Designing an antibody Fv against a bacterial nucleotidyltransferase domain

This site mixes exposed backbone and hydrophobic side chains with lysines and acidic residues. A binder has to cover the greasy parts without stranding a charge or a hydrogen-bonding group. The target is a bacterial polymerase beta nucleotidyltransferase domain-containing protein. All structures and binding effects described here are inferred by computation, and none has been observed experimentally.

Target sequence: MENKYINKLKEYILDFLENEEVKVFLFGSRAKGDNAPTSDVDIGLLPHKNGTFDRSKVSLLKEKIEDLNIPYKVEIVTFDETSNDFKKFAMKDIVIWKN

Starting Fv: VH: EVQLVESGGGLVRPGRSLRLSCTVSGFPLSNFNISWVRQAPGKGLEWISFISAPVQGGTKEYAASVKGRFTISRDDSKNIAYLQMNSLKTEDTAVYYCTRAVVFVSDDDFFPIMDVWGQGTTVTVSS VL: DIQMTQSPSSLSASVGDRVTITCRTSQDISNFLAWYQQKPGKAPKLLIFDADDLETGVPSRFSGSGSGTVFTLTISSLQPEDFAAYYCQQSRNYPWTFGQGTRLEIK

The two are predicted to dock like this:
């Protein structure tokens, strides 16, 4: 299934964001299953509508992930209602990590 | 090319069992959800069962018409999903389709969609 | 369960016609609606998801609209290959349910 580094990353992110009202999902080639072994790990964050989400935690999360020594580039993308790109956001073939 | 191929259909008597298989190719089953939909002769479509990918919890759902009699399962190492059909009734006569259900994200929610369907396997339950 | 009612149940039309099929739901399903095409003897094929998003490879003459409880599928200029059955489907709640279908026939 997922390798030990992806599982480590998932567990860390979900614990870090446990009390936040935010959806977390894997996207990109790893979610589609067509990735190379060294492909980036693309993580999407989608705040709940009308929920609370401390956006300052995103920067902190990115910093903490650097300390995990994950042997892949980890990209964290936040999708949020204030962006024109978000209002037209549509993405197929994702893997839900947190709903 | 993404494909789903159903097998295991046939003619059986009421009260008996069949197991349907859904063999997938062109994608790793382990990343995707699977649904079964059936269509009785001359009738419309009826969703009957769903199983999520292991990373989504491997959760199972059933329509009331089959709950307690049918069991959905998956063997991701073989790229095969299954529908075990027990205590078959004449009203279970249908073409059974296996579908790939992907997750679509839009705005603030996740939506399952059945984007690829197999060609179906026919089950006839009669005395 | 969420009931889905399509209208009309059947329809005759000519190549080049514009047709509209309506799907009404017993509860608000937001935009959790898909449309499928099924030709005789074939499996259903996804046309539209998220109420108005066109699946890859589907001709642009197909379009979807609506939200909540009323949805439409429109074919702007019928082609010979469009004569088929059409189904709407909701995925808001289990059990997922389909409309009863609309049979589109050549006039």
């Amino acid at each position: 299934m997922e390798n030990k580094y992806i599982n480590k990353l998932k567990e860390y992110i979900l614990d870090f964001l446990e009390n936040e009202e935010v959806k977390v999902f894997l996207f990109g080639s790893r979610a589609k299953g067509d990735n190379a072994p060294t492909s980036d790990v693309d993580i999407g964050l989608l705040p709940h509508k009308n929920g609370t989400f401390d956006r300052s935690k995103v920067s902190l999360l990115k910093e903490k992930i650097e300390d995990l020594n994950i042997p892949y580039k980890v990209e964290i993308v936040t999708f949020d209602e204030t962006s024109n790109d978000f209002k037209k956001f549509a993405m197929k073939d994702i893997v839900i990590w947190k709903n | 090319e993404v494909q789903l191929v159903e097998s295991g259909g046939g003619l059986v008597r009421p009260g008996r069992s069949l197991r349907l298989s859904c063999t997938v190719s062109g994608f790793p089953l382990s990343n995707f959800n699977i649904s079964w939909v059936r269509q009785a002769p001359g009738k419309g479509l009826e969703w009957i069962s769903f199983i999520s990918a292991p990373v989504q919890g491997g959760t199972k759902e059933y329509a009331a018409s089959v709950k307690g009699r049918f069991t959905i399962s998956r063997d991701d190492s073989k790229n095969i999903a299954y529908l075990q059909m027990n205590s078959l009734k004449t009203e279970d006569t249908a073409v059974y389709y296996c579908t790939r259900a992907v997750v679509f994200v839009s705005d603030d929610d996740f939506f399952p969609i059945m984007d690829v369907w197999g060609q179906g396997t026919t089950v006839t339950v009669s005395s | 369960d969420i009931q889905m009612t399509q209208s009309p149940s059947s329809l005759s039309a000519s190549v080049g016609d514009r047709v509209t099929i309506t799907c009404r739901t017993s509860q608000d399903i937001s935009n959790f609606l898909a449309w499928y095409q099924q030709k005789p003897g074939k499996a259903p094929k996804l046309l539209i998801f998220d109420a108005d998003d066109l699946e890859t490879g589907v001709p642009s003459r197909f379009s979807g609209s609506g939200s909540g409880t009323v949805f439409t599928l429109t074919i702007s200029s019928l082609q010979p290959e469009d004569f088929a059955a059409y189904y709407c489907q909701q995925s808001r709640n289990y059990p997922w349910t389909f409309g009863q279908g609309t049979r589109l026939e050549i006039k």

Numbering is sequential along each chain. Antibody residues are marked VH or VL, and unmarked residues belong to the target. In the starting model, CDR-H3 lies along target residues 90–96 and reaches F25, CDR-H2 meets V95 and I96, and CDR-H1 touches G33. Each mutant is compared with the parent sequence, the best design up to that point.

1. VH F104L with VH D109L, both in CDR-H3, is predicted to impair binding. In the parent sequence, VH F104 rests against A90 and K92, while VH D109 grazes K23. The mutant gives up an aromatic ring and a charge near a lysine, but it has no reliable modelled pose, so neither loss can be singled out.

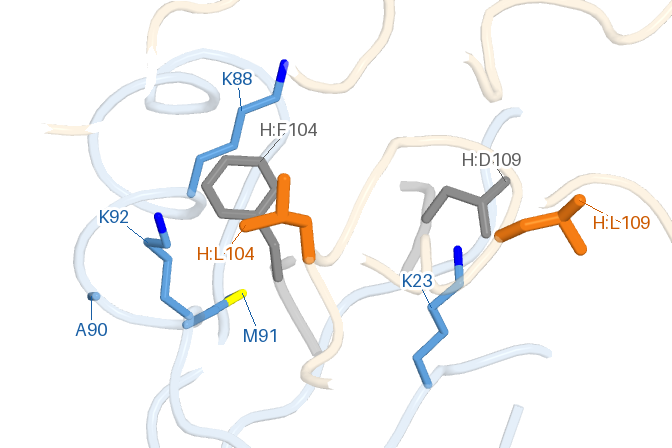
VH F104L and D109L near target K23, A90 and K92, with old side chains in gray, new ones in orange and target residues in blue. The close-ups each come from a single predicted structure, whose polar contacts are dashed; only those that persist from model to model count as bonds in the text.

2. VH V102A, in CDR-H3, is predicted to be neutral. Valine lies against K92 and D93, and alanine keeps only the D93 contact. The two extra methyl groups seem to bring little net benefit, and the parent sequence stays as it is.

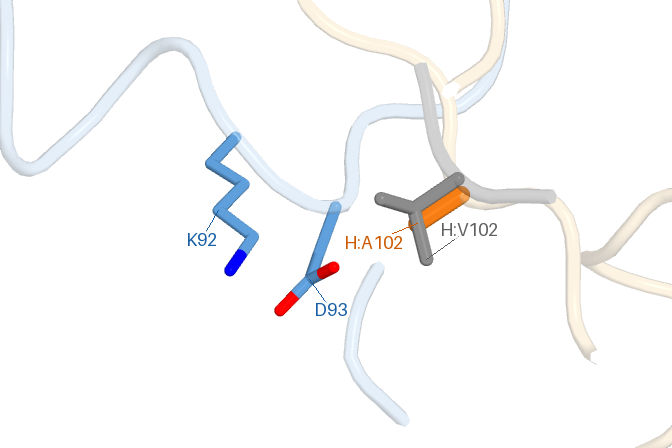
VH V102A beside target K92 and D93.

3. Combining VH L29F in CDR-H1 with VH V102P is predicted to weaken binding. VH L29 has no persistent target contact, whereas VH V102 sits against K92 and D93. No dependable pose emerges. Since alanine is tolerated at VH 102, proline's backbone restriction is a likelier problem than lost bulk, though phenylalanine could also disturb CDR-H1.

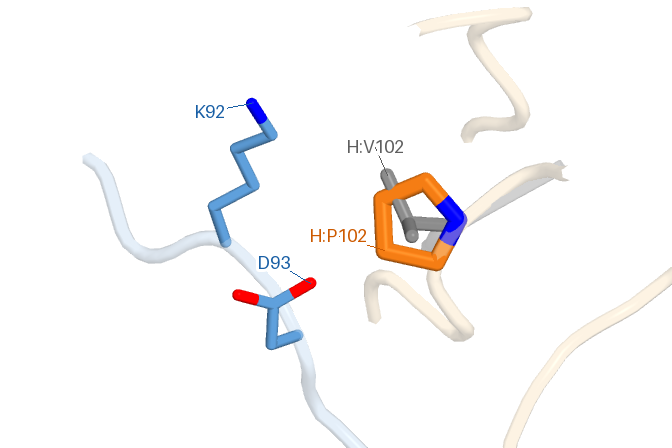
VH V102P, overlaid on the parent pose, with target K92 and D93.

4. The mutant carrying VH N31M and VH D108Y is predicted to bind more tightly. In CDR-H1, asparagine only skims residues 30–33 and V95, while methionine settles against A31 at the end of a helix. In CDR-H3, tyrosine gives up aspartate's hydrogen bond to the K49 backbone but still lies against that lysine. VH Q56 also gains contact with V95. Added nonpolar surface may explain the gain, though the two contributions cannot be separated. Both mutations enter the parent sequence.

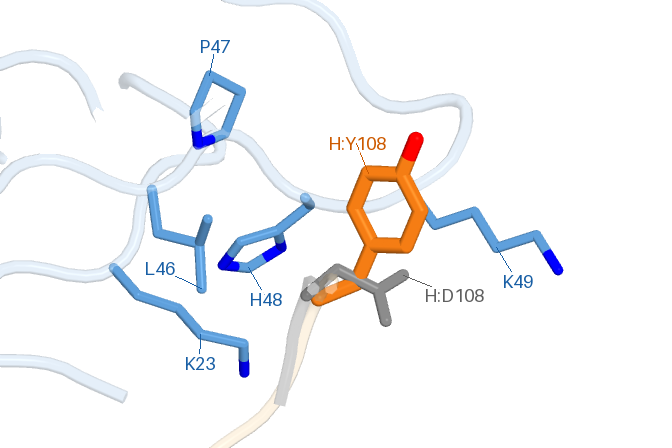
VH D108Y with target L46, P47, H48 and K49.

5. VH F32V together with VH D109E is predicted to be deleterious. The CDR-H1 phenylalanine packs against K32, a contact valine does not hold, and glutamate merely brushes K23, as aspartate did. VH F27 moves onto K32 and G33, while VH P28 and VH M31 lose their contacts. This suggests that the ring helps seat CDR-H1, although its loss is not tested alone.

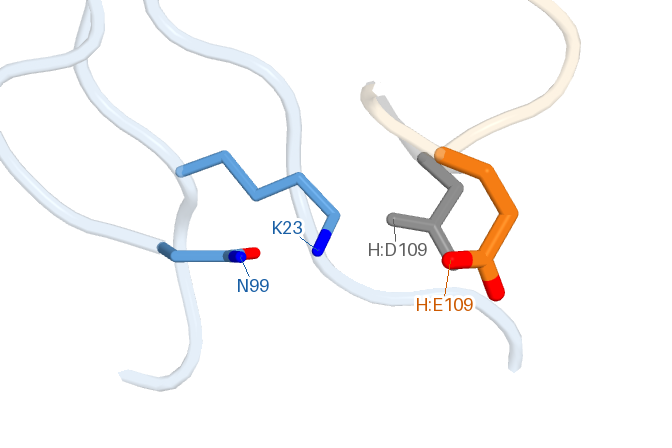
VH D109E near target K23 and N99.

6. VH M31E plus VH S106T, in CDR-H3, is predicted to impair binding severely. The first mutation puts a carboxylate where methionine covers A31, and the second adds a methyl group to a residue with no regular target contact. The cost of desolvating glutamate is a plausible cause, but there is no trustworthy pose to check it against.

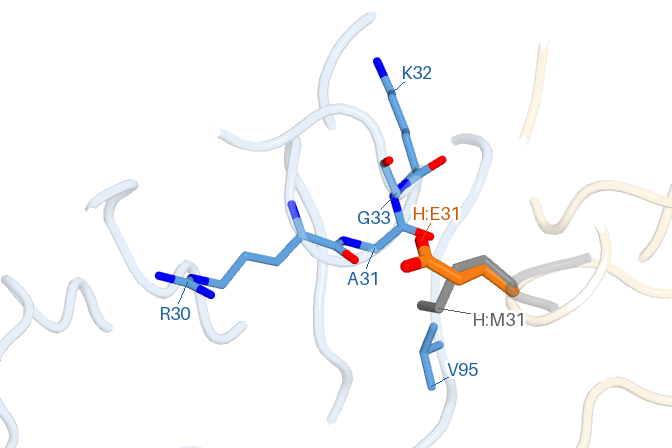
VH M31E, overlaid on the parent pose, with target R30, A31, K32, G33 and V95.

7. With VH F32Y and VH F104A, binding is predicted to improve. Tyrosine keeps the ring against K32 and adds a hydrogen bond to its backbone. Alanine retains the K92 contact but loses phenylalanine's contact with M91. Nearby, VH M31 gains K32 and VH V102 lets go of K92. The new hydrogen bond may help, but the gain belongs to the pair, and both are carried forward. A ring at VH 104 appears dispensable in this setting.

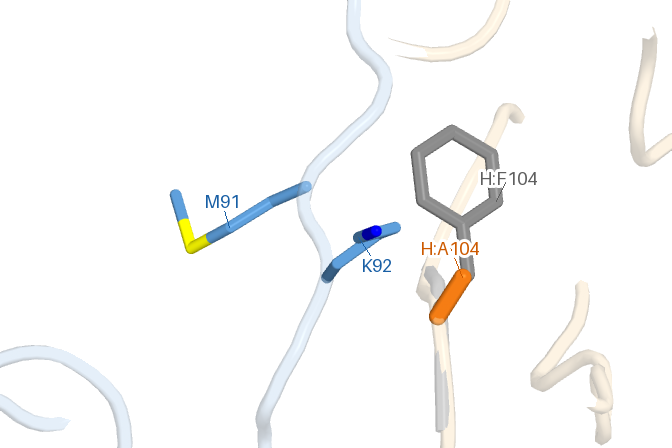
VH F104A beside target M91 and K92.

8. The CDR-H1 mutant VH P28L with VH M31N is predicted to bind more weakly. Leucine fails to keep proline's contact with G33, and asparagine touches M1 in place of A31 and K32. VH Y32 stops packing against K32, and VH Q56 loses its hydrogen bond to I94. New contacts from VH Q56 to I96 and VH V102 to K92 apparently do not make up for the looser CDR-H1.

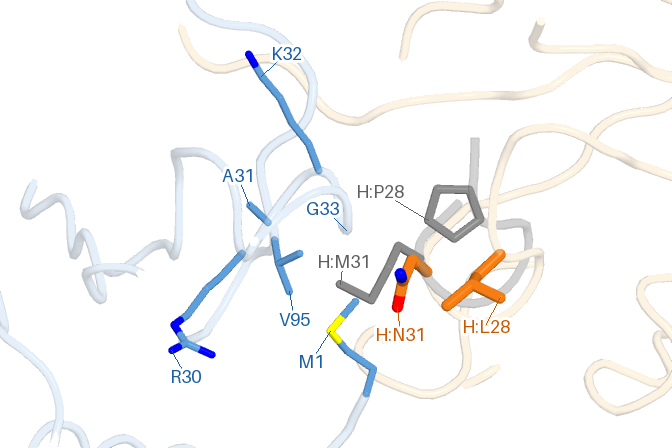
VH P28L and M31N with target M1, A31, K32 and G33.

9. VH D115S with VL F49M is predicted to be strongly deleterious. Both positions engage K92: the CDR-H3 aspartate forms a salt bridge, and the framework phenylalanine packs against it. Serine would relieve a close like-charge approach to D93, yet the mutant has no convincing pose. Changing two partners of the same lysine at once probably costs much more than that relief returns.

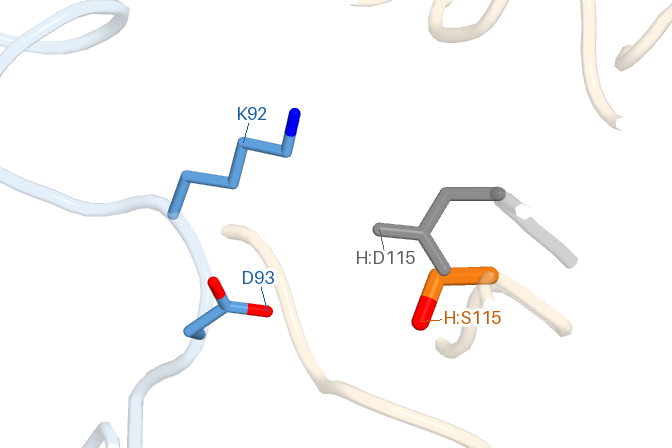
VH D115S near target K92 and D93.

10. Weaker binding is predicted for VH A104G with VH Y108W. Glycine only grazes M91 and K92, where alanine packs against K92. Tryptophan keeps tyrosine's contacts with K49 and E81 and adds H48. Elsewhere, VH M31 loses K32 and VH V102 regains K92. Glycine may make CDR-H3 too flexible, or the larger ring may shift it; either way, the extra contacts bring no net gain.

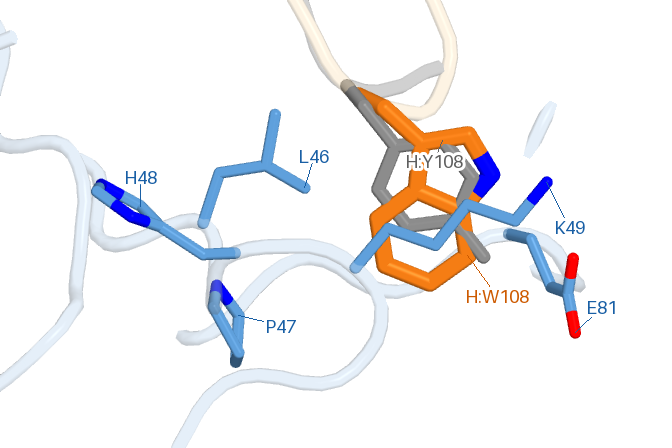
VH Y108W with target H48, K49 and E81.

11. VH V105P alone is predicted to impair binding sharply. This CDR-H3 valine nestles against F25, F89 and M91, and its backbone hydrogen-bonds to that of M91. Proline has no amide hydrogen and restricts the main chain, so it probably disrupts this pairing. No reliable pose is found.

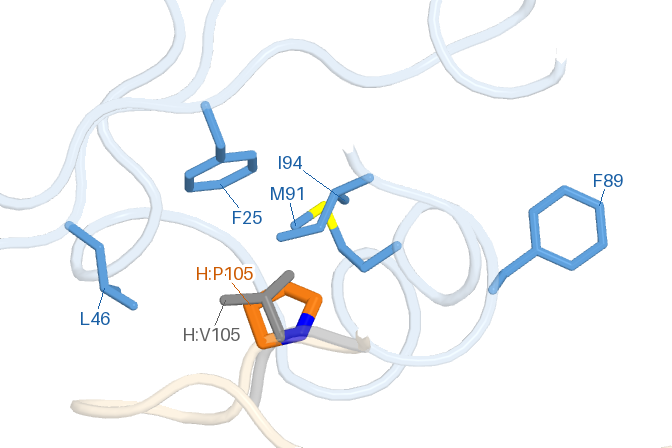
VH V105P with target F25, F89, M91 and I94.

12. The single mutant VH Q56L is predicted to bind far more weakly. In CDR-H2, glutamine hydrogen-bonds to the backbone of I94 and I96 and lies against V95. Leucine is similar in size but cannot make those bonds, and the pose becomes uncertain. Despite its hydrophobic side chains, this stretch of the target seems to need a polar partner for its backbone.

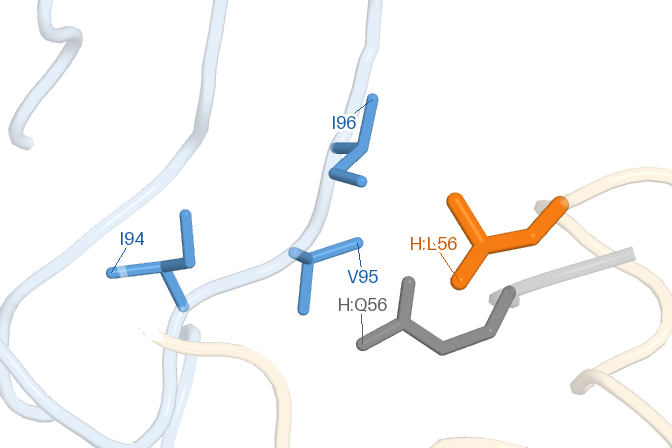
VH Q56L beside target I94, V95 and I96.

13. VH V102A, tried on the current parent sequence, is predicted to be beneficial. Alanine withdraws almost entirely from D93, which now forms a salt bridge with VH R100 and a hydrogen bond with VH Y32; the tyrosine leaves K32. The smaller side chain seems to open the carboxylate to polar partners. In mutant 2, VH 32 was still phenylalanine and had no hydroxyl to offer, which may explain the neutral prediction there. The mutation is kept.

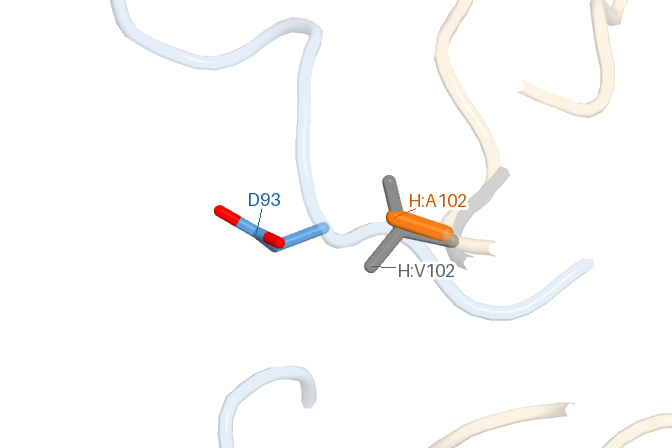
VH V102A next to target D93.

14. For VH D107E with VH F110P, both in CDR-H3, the prediction is a large loss of binding. VH D107 hardly reaches F86, but VH F110 spreads across K23, F25, I94, I96 and N99. Losing that ring and constraining the loop with proline is the likelier cause, though the mutations are not separated and no credible pose results.

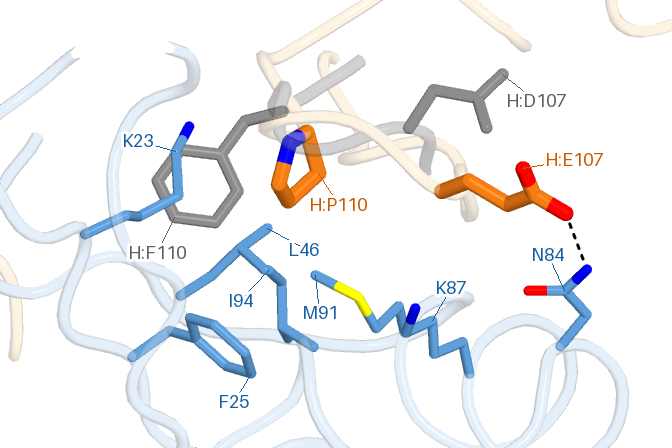
VH D107E and F110P with target K23, F25, N84, K87 and I94.

15. Pairing VH M31E with VH V105L is predicted to be highly deleterious. Leucine keeps valine's contacts with F25 and M91, including the backbone hydrogen bond, and adds F79 and F89. Glutamate, however, leaves A31 and K32 for V95, while VH P28 loses G33 and VH Y32 loses D93. VH V55 and VH Q56 gain I96, and VL D50 gains A90. Because mutant 6 shares the glutamate, it is the stronger suspect, and the effect of leucine alone remains unknown.

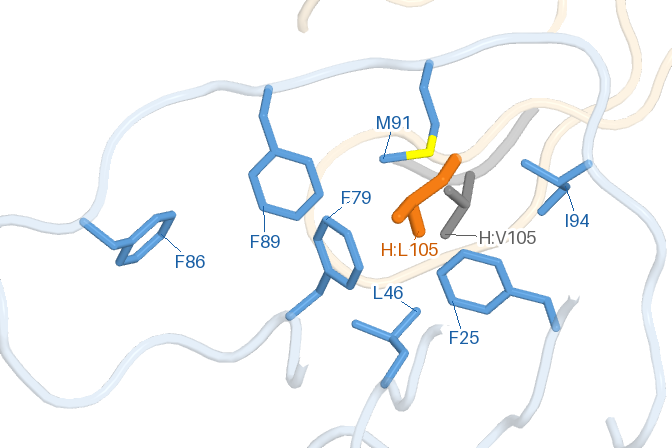
VH V105L with target F25, F79, F89 and M91.

The best design is mutant 13, which carries VH N31M, F32Y, V102A, F104A and D108Y. It is predicted to bind much more tightly than the starting Fv, with moderate confidence in the modelled interface.

Final Fv: VH: EVQLVESGGGLVRPGRSLRLSCTVSGFPLSMYNISWVRQAPGKGLEWISFISAPVQGGTKEYAASVKGRFTISRDDSKNIAYLQMNSLKTEDTAVYYCTRAAVAVSDYDFFPIMDVWGQGTTVTVSS VL: DIQMTQSPSSLSASVGDRVTITCRTSQDISNFLAWYQQKPGKAPKLLIFDADDLETGVPSRFSGSGSGTVFTLTISSLQPEDFAAYYCQQSRNYPWTFGQGTRLEIK

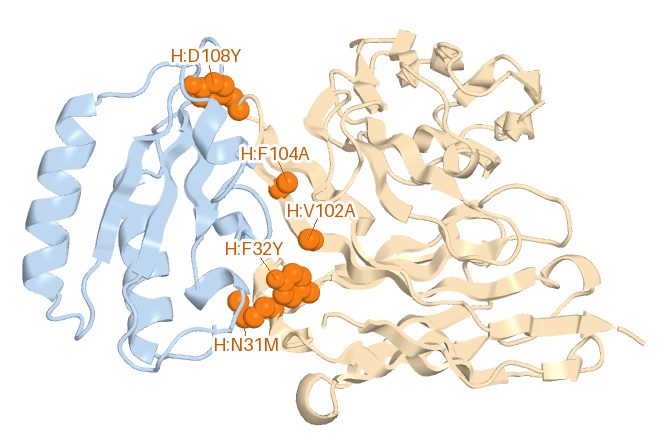
The final complex, with the target in pale blue, the Fv in pale orange and side chains that differ from the start as orange spheres.

The predictions favor a binder that satisfies the backbone of target residues 91–96, using the main chain of VH V103 and VH V105 and the side-chain amide of VH Q56. Next to these bonds, the patch around F25, M91, I94 and I96 suits nonpolar side chains: those two valines and the ring of VH F110. K92 is best served by the acids VH D115 and VL E55 together with the ring of VL F49. D93 is best served by VH R100 and VH Y32, with a small residue at VH 102 to leave them room.

Around this core, the models favor proline at VH 28, methionine at VH 31, alanine at VH 104 and tyrosine at VH 108, although each is tested only alongside another mutation. They argue against proline at VH 105, probably also at VH 102 and VH 110, and against leucine at VH 56. Glutamate at VH 31 and removing the partners of K92 also appear best avoided.